# Shaping a minibinder against a winged helix-turn-helix regulator

A lysine stands out from a helical run of leucine, valine and alanine on our target, a winged helix-turn-helix transcriptional regulator from Acidobacteriota. Its charged tip sits on a long hydrocarbon stalk, so it can meet both acidic and nonpolar partners. The binder is a helical protein of 94 residues.

Target sequence: MAKRRIDGGARLGALVEAAKGLAHPARLRLLGMLATGELCVCQMTAVIGLAPSTVSRHLSVLARGGLVAERKEGKLVFYRLNEEGIAADLLAALVGELATDATAKADRAEIVRLRRIPVATLCAADLDLVAIGVRRPSAAPRPTAGA

Starting binder: SLLHAGDKIDFEKFKFLMHRILRAYLKWLRENGEDDEEDMDEEEAEEEDDRIAEILILYLRRFFYKAAKKNKGSKTITAKQFLSIVELFMRDPN

The predicted pose of the binder on its target:
């Protein structure tokens, strides 16, 4: 079987891995938050309403897909969008749909509020941020942790 | 058969044909890849593959319209152009 030539376009395997990262509503929400700039895992956890381990797993899937880059600073783990490459090109194809989504807008507003809190203080809090009034309750039930 | 020589393929037909091809490829990758998602049942895996295929088709949209441009504003591509896009992105896995 003869091999096909690649004309310098994106490799399908790399595209598939990026698309796997994009193929989940929670991961799209995380990417929408990260469009505002680099964030700590705890900041995203506070907004999304999922268990911290679930958020970390989603971020790992996004990193494997080339959509985000991890940076550690002591005990704090930060993520930022990759802005170049095939994964960024794929994400750009979805930007229009994300920009008009009401949940995405609400997530960004909550992130703006949370950025006023020093990250070390927020990440040291071992509390339900909805219960203490730092985050507004969502309109829909949150997924149960540990499902 | 859904594709004949001489067919003019608009973007809706392109999506339909590519969706079938990509779903078959994604299933093959899942069955032959080293990423083990043993926790996902078959229905969940099929739903994920469907979403992945839809996302990939959005990326491939630009290749469709780039090819269609060569046909003097028809917003369609030929079967040969379609197969060239498939060949470019559907390399033999091994």
């Amino acid at each position: 079987m003869a091999k096909r030539r690649i004309d310098g376009g994106a490799r399908l395997g790399a595209l598939v891995e990026a698309a796997k990262g994009l193929a989940h509503p929670a991961r799209l929400r995380l990417l929408g938050m990260l469009a505002t700039g680099e964030l700590c895992v705890c900041q995203m956890t506070a907004v999304i309403g999922l268990a911290p381990s679930t958020v970390s797993r989603h971020l790992s899937v996004l990193a494997r897909g080339g959509l985000v880059a991890e940076r550690k600073e002591g005990k704090l783990v930060f993520y930022r969008l990759n802005e170049e490459g095939i994964a960024a090109d794929l994400l750009a194809a979805l930007v229009g749909e994300l920009a008009t989504d009401a949940t995405a807008k609400a997530d960004r507003a909550e992130i703006v509020r949370l950025r006023r809190i020093p990250v070390a203080t927020l990440c040291a809090a071992d509390l339900d941020l909805v219960a203490i009034g730092v985050r507004r309750p969502s309109a829909a039930p949150r997924p149960t942790a540990g499902a | 058969s859904l594709l004949h020589a001489g067919d003019k393929i608009d973007f809706e037909k392109f999506k339909f044909l590519m969706h079938r091809i990509l779903r078959a490829y994604l299933k093959w990758l899942r069955e032959n890849g080293e990423d083990d998602e043993e926790d996902m049942d078959e229905e969940e895996a099929e739903e994920e593959d469907d979403r992945i295929a839809e996302i990939l088709i959005l990326y491939l949209r630009r290749f469709f319209y780039k090819a269609a441009k060569k046909n003097k504003g028809s917003k369609t591509i030929t079967a040969k152009q379609f197969l060239s896009i498939v060949e470019l992105f559907m390399r033999d896995p091994n």

Every structure and binding outcome here comes from prediction rather than experiment.

At the start, the binder's second helix lays Ile52, Ile55, Leu56 and Tyr59 across target Leu15, Ala19, Lys20 and their neighbours. Its first and third helices reach target Leu12, Leu15 and Val16. Each trial mutates the parent, meaning the best design so far, and is compared with it.

## Trial 1: Leu58 to Ile

Changing Leu58 to Ile leaves predicted affinity about the same. In the binder's second helix, leucine grazes target Ala93, Leu94 and Glu97, whereas isoleucine rests firmly on Leu94. Binder Phe89 also gains contact with target Arg11. Either aliphatic shape seems acceptable, and the parent stays.

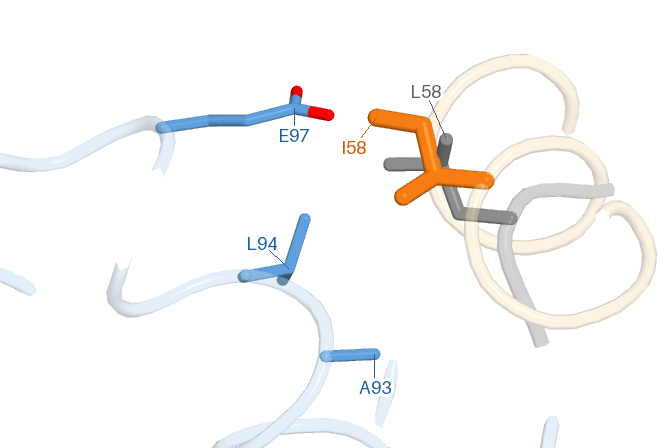
Leu58 to Ile near target Ala93, Leu94 and Glu97, with the old side chain gray, the new one orange and target residues blue. Throughout, dashed lines are the polar contacts of just the one model drawn; the description keeps to bonds found in a majority of the models.

## Trial 2: Arg51 to Met

The predicted effect of Arg51 to Met is neutral. This second-helix arginine hydrogen-bonds to the backbone of target Ala23, while methionine simply leans against that residue. Binder Arg61 picks up a salt bridge with target Glu97. The gains may offset the lost bond, and Arg51 is retained.

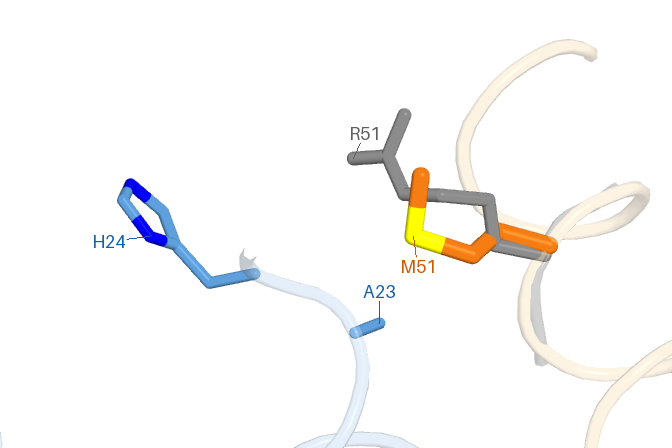
Arg51 to Met beside target Ala23 and His24.

## Trial 3: Asp92 to Gly

Asp92 to Gly is expected to make little difference. The aspartate, in the binder's tail, has no lasting contact with the target. Glycine brushes target Gly8 and the pose shifts, but the mutation is not kept.

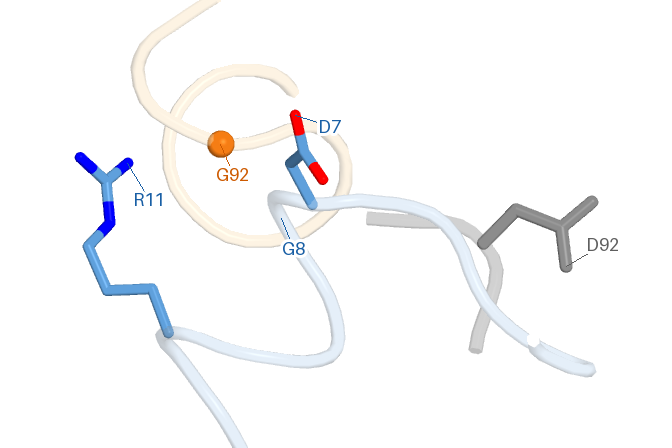
Asp92 to Gly near target Asp7, Gly8 and Arg11, with the old binder laid onto the new pose.

## Trial 4: Leu56 to Phe

With Leu56 changed to Phe, predicted affinity is lower. Leucine in the second helix fits against target Leu15 and Ala19, but the variant cannot be placed reliably on the target. A rigid ring is probably too bulky here, so leucine stays.

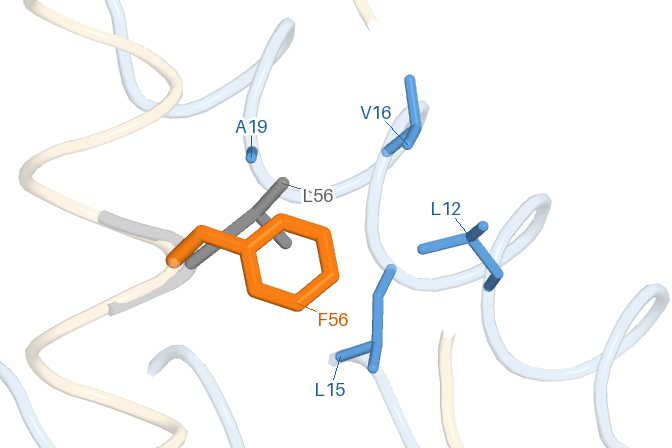
Leu56 to Phe among target Leu12, Leu15, Val16 and Ala19.

## Trial 5: Ile55 to Met and Glu87 to Gly

Together, Ile55 to Met and Glu87 to Gly are expected to hurt. Binder Ile55 nestles among target Ala19, Leu22, Ala23 and Leu90, while binder Glu87 makes no persistent contact. The variant's position is uncertain. Methionine may fit the hollow poorly, or glycine may weaken the third helix; we cannot tell which. Both are dropped.

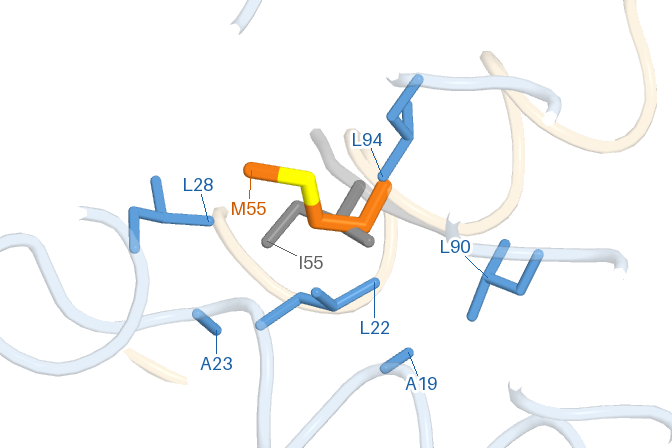
Ile55 to Met with target Ala19, Leu22, Ala23, Leu28, Leu90 and Leu94.

## Trial 6: Ile52 to Gln

Ile52 to Gln has a negative predicted effect. This second-helix isoleucine covers target Ala19 and Lys20, and with glutamine no dependable binding arrangement emerges. Burying a polar amide against a methyl group and the lysine's stalk is likely costly. The parent is unchanged.

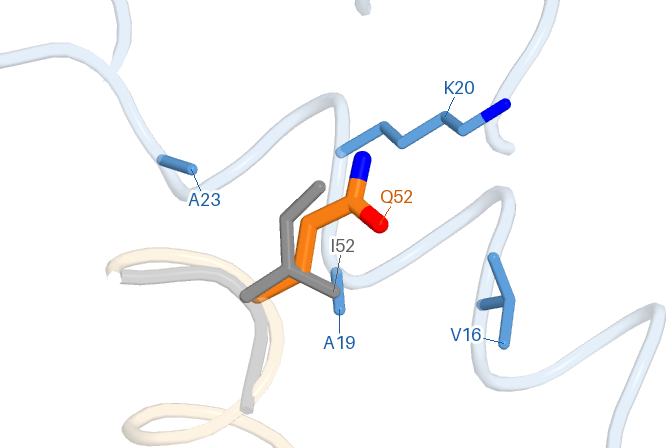
Ile52 to Gln near target Val16, Ala19, Lys20 and Ala23, with the variant laid onto the earlier design's pose.

## Trial 7: Glu48 to Phe and Leu58 to Ile

Combining Glu48 to Phe with Leu58 to Ile gives higher predicted affinity. In the second helix, glutamate only skims target Lys20, whereas phenylalanine lies against it. Binder Ile58 again meets target Leu94, and binder Phe89 again reaches target Arg11. Since Ile58 alone is neutral, the gain probably comes from position 48 or from the pairing. The double mutant becomes the parent.

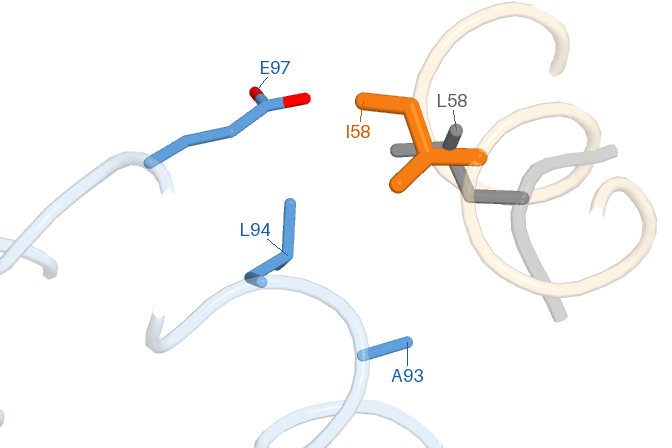
Leu58 to Ile, one of this trial's mutations, beside target Ala93, Leu94 and Glu97.

## Trial 8: Ile58 to His

Predicted affinity is lower when Ile58 becomes His. Isoleucine sits against target Leu94, while the histidine variant has no trustworthy placement. A polar ring presumably suits this greasy spot less well than leucine or isoleucine does. Ile58 remains.

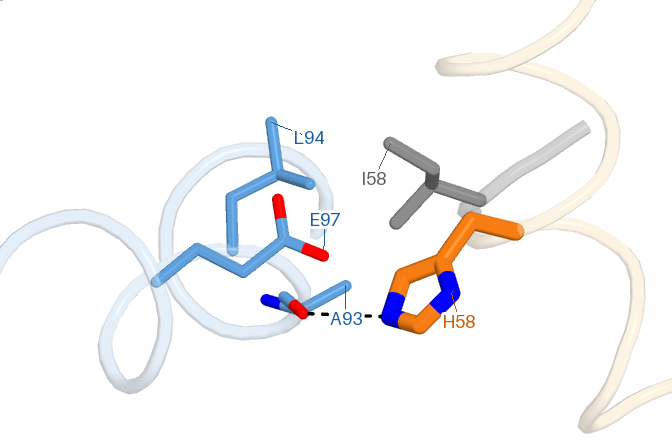
Ile58 to His beside target Ala93, Leu94 and Glu97.

## Trial 9: Leu83 to Asp

Leu83 to Asp is expected to help. Neither side chain, in the binder's third helix, holds a steady contact with the target, so the contacts do not explain the result. Asp83 is carried forward.

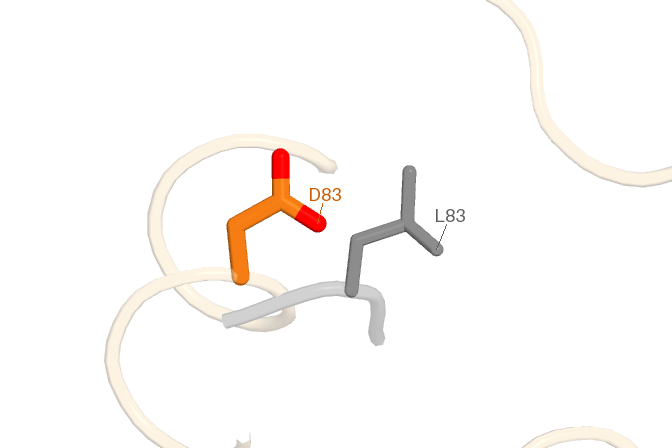
Leu83 to Asp, with no target residue close enough to be drawn.

## Trial 10: Phe48 to Val

For Phe48 to Val, the predicted effect is negligible. Valine gives up the ring's contact with target Lys20 and forms no stable replacement. That contact therefore looks dispensable, and the earlier gain may owe more to removing glutamate than to adding a ring. The parent keeps Phe48.

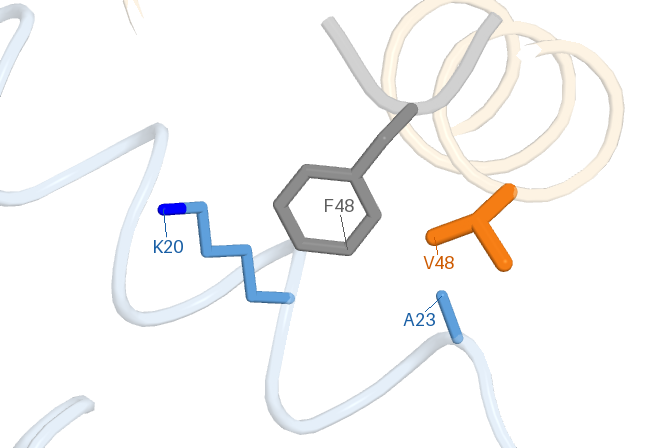
Phe48 to Val near target Lys20 and Ala23.

## Trial 11: Leu22 to Val and Tyr59 to Phe

The predicted effect of Leu22 to Val with Tyr59 to Phe is negative. In the binder's first helix, valine loses leucine's faint contact with target Leu12. In the second, phenylalanine keeps tyrosine's partners, target Leu15, Asp89 and Leu90. Either the missing hydroxyl or the shorter side chain at 22 could be responsible. Neither mutation is adopted.

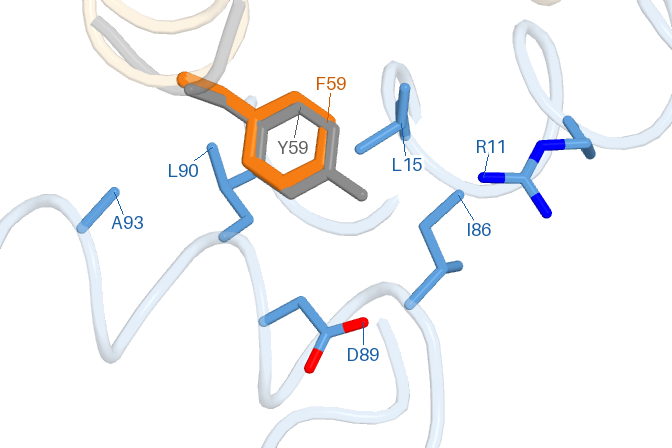
Tyr59 to Phe among target Arg11, Leu15, Ile86, Asp89, Leu90 and Ala93.

## Trial 12: Met90 to Asn

Predicted affinity is higher with Met90 changed to Asn. Methionine, in the third helix, rests on target Leu12. Asparagine instead hydrogen-bonds to the backbone of target Arg5 and Asp7, while binder Tyr25 loses contact with target Val16. A loop leaves backbone groups free to pair with a short amide, which plausibly outweighs the lost packing. Asn90 joins the parent.

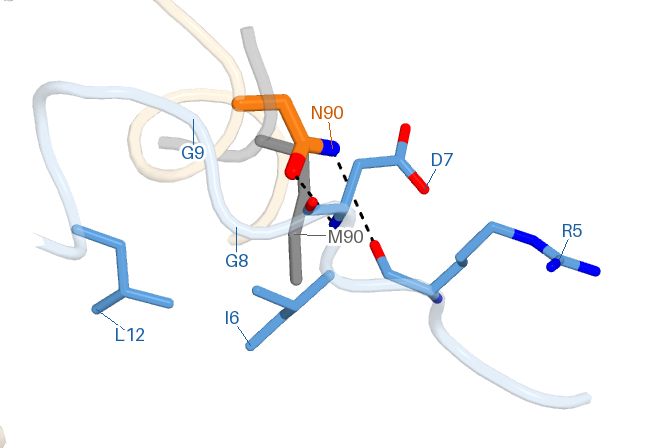
Met90 to Asn beside target Arg5, Ile6, Asp7, Gly8, Gly9 and Leu12.

## Trial 13: Ile52 to Val

Ile52 to Val has a positive predicted effect. Valine keeps both partners, target Ala19 and Lys20, and binder Pro93 gains contact with target Ile86. Unlike glutamine, valine preserves the nonpolar surface, and being one carbon smaller than isoleucine it may let the helix seat more comfortably. It is carried forward.

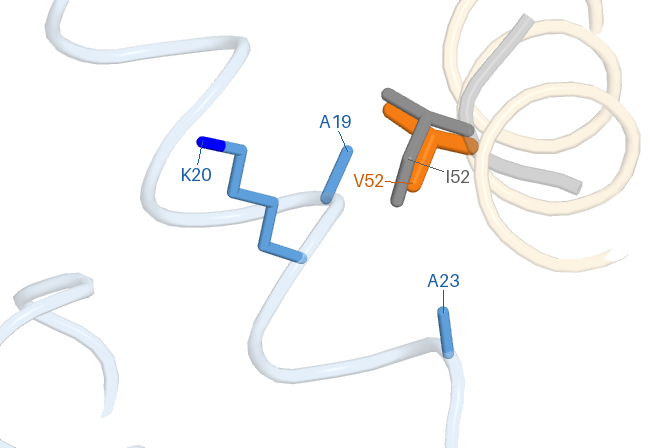
Ile52 to Val against target Ala19, Lys20 and Ala23.

## Trial 14: Tyr25 to Phe

Tyr25 to Phe is expected to hurt. In the parent, this first-helix tyrosine contacts target Ile6, Gly8 and Leu12. The variant adopts a different pose, in which phenylalanine only brushes target Val16, Ala19 and Lys20. The hydroxyl may help hold the ring beside the target's loop, although no specific hydrogen bond is established. Tyrosine stays.

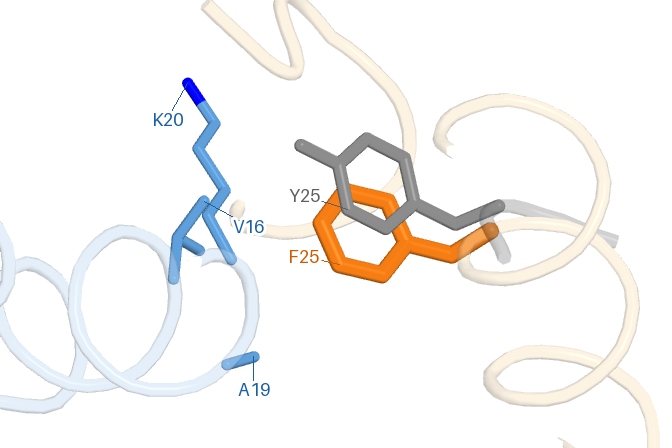
Tyr25 to Phe near target Val16, Ala19 and Lys20, with the old binder laid onto the new pose.

## Trial 15: Ile21 to Leu

Replacing Ile21 with Leu makes predicted affinity higher. Both residues reach from the first helix to target Arg4 and Ile6. Binder Tyr25 adds a contact with target Asp7 and binder Asn90 with target Ile6, while binder Pro93 leaves target Ile86. Leucine's different branching may let the target's loop settle closer. This variant becomes the parent.

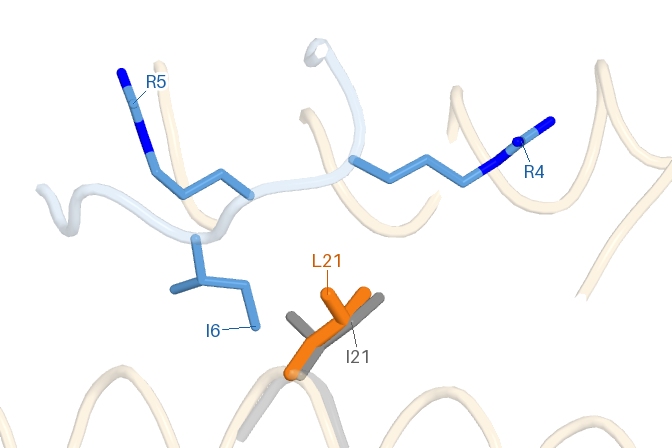
Ile21 to Leu beside target Arg4, Arg5 and Ile6.

## Trial 16: Arg91 to Ser

Arg91 to Ser leaves predicted affinity essentially unchanged. The arginine, in the binder's tail, has no regular partner on the target, and serine merely grazes target Gly9. This position seems peripheral, and the parent stands.

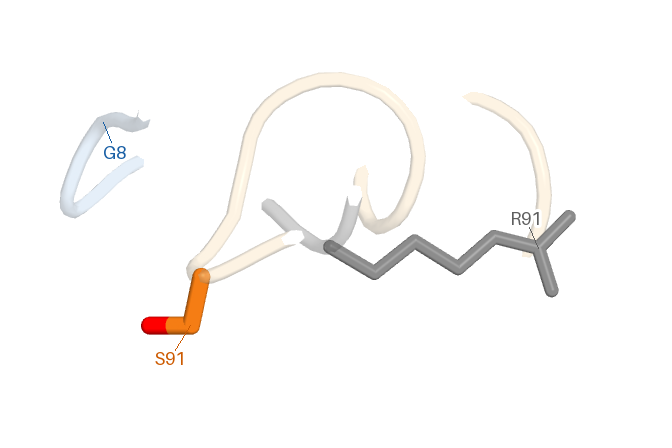
Arg91 to Ser near target Gly8.

## Trial 17: Asn94 to Gln

No appreciable change is expected from Asn94 to Gln. Neither amide engages the target consistently from the binder's last position, so the extra carbon has little to offer. Asn94 is retained.

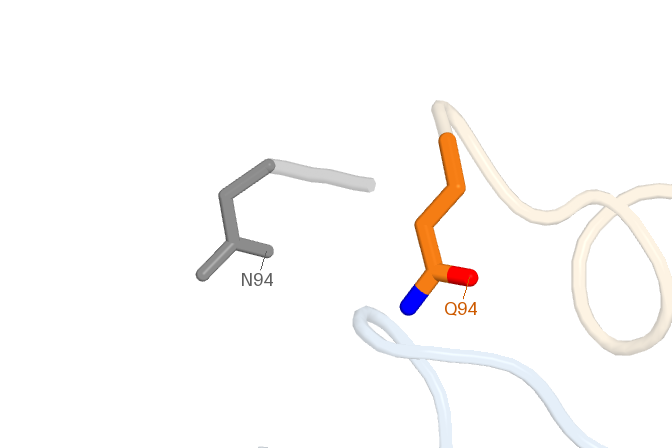
Asn94 to Gln, with the old binder laid onto the new pose and no target residue close enough to be drawn.

## Trial 18: Asp92 to Tyr

With Asp92 changed to Tyr, the predicted effect is negative. Aspartate now lightly touches target Gly9 and Ala10, but tyrosine finds no steady partner. Binder Phe89 also loses its contact with target Ile6 and its backbone hydrogen bond with target Gly9. Glycine is tolerated here in an earlier parent, so the ring's bulk may be what disturbs the neighbourhood. The mutation is dropped.

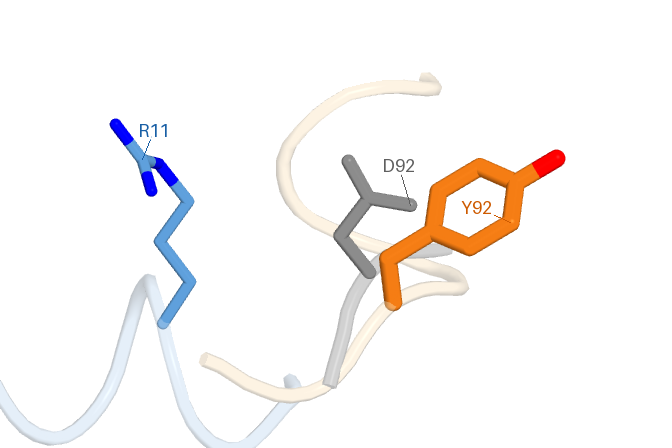
Asp92 to Tyr near target Arg11.

## The resulting design

The best design is the one from trial 15. It carries Leu21, Phe48, Val52, Ile58, Asp83 and Asn90. Its predicted affinity is far higher than that of the starting binder, and its interface is modelled with confidence.

Final binder: SLLHAGDKIDFEKFKFLMHRLLRAYLKWLRENGEDDEEDMDEEEAEEFDDRVAEILIIYLRRFFYKAAKKNKGSKTITAKQFDSIVELFNRDPN

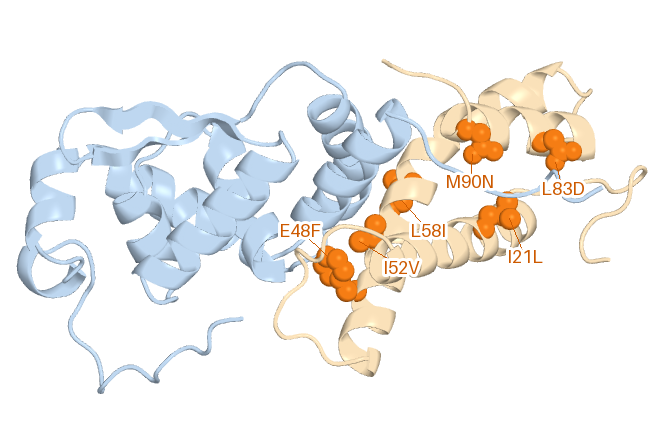
The whole final complex, with the target pale blue, the binder pale orange and side chains that differ from the start as orange spheres.

## What this target wants from a binder

The predictions favor a closely fitted nonpolar helix face. Binder Val52, Ile55 and Leu56 surround target Ala19, Ile58 meets target Ala93 and Leu94, and Tyr59 spans target Leu15 and Leu90. Small or medium aliphatic side chains suit 52, 56 and 58, with valine preferred to isoleucine at 52.

At the target's N-terminal loop, they favor packing combined with backbone hydrogen bonds. Binder Leu21, Leu22, Tyr25 and Phe89 gather around target Ile6. The backbone of binder Phe89 bonds to target Gly9, and the short amide of binder Asn90 bonds to the backbone of target Arg5, Asp7 and Gly8.

Charged pairs line the rim of the final model. Binder Asp83 forms a salt bridge with target Arg4, though that contact is absent when the mutation is first made. Target Lys20 pairs with binder Asp36 and Glu37 and also lies against binder Phe48, where valine does about as well.

The predictions argue against glutamine at binder position 52, histidine at 58, and large rings at 56 or 92, and against removing the hydroxyl of Tyr25. Binder Ile55 and Tyr59 are reasonable to keep, but the evidence is weaker, because each is changed only alongside another mutation.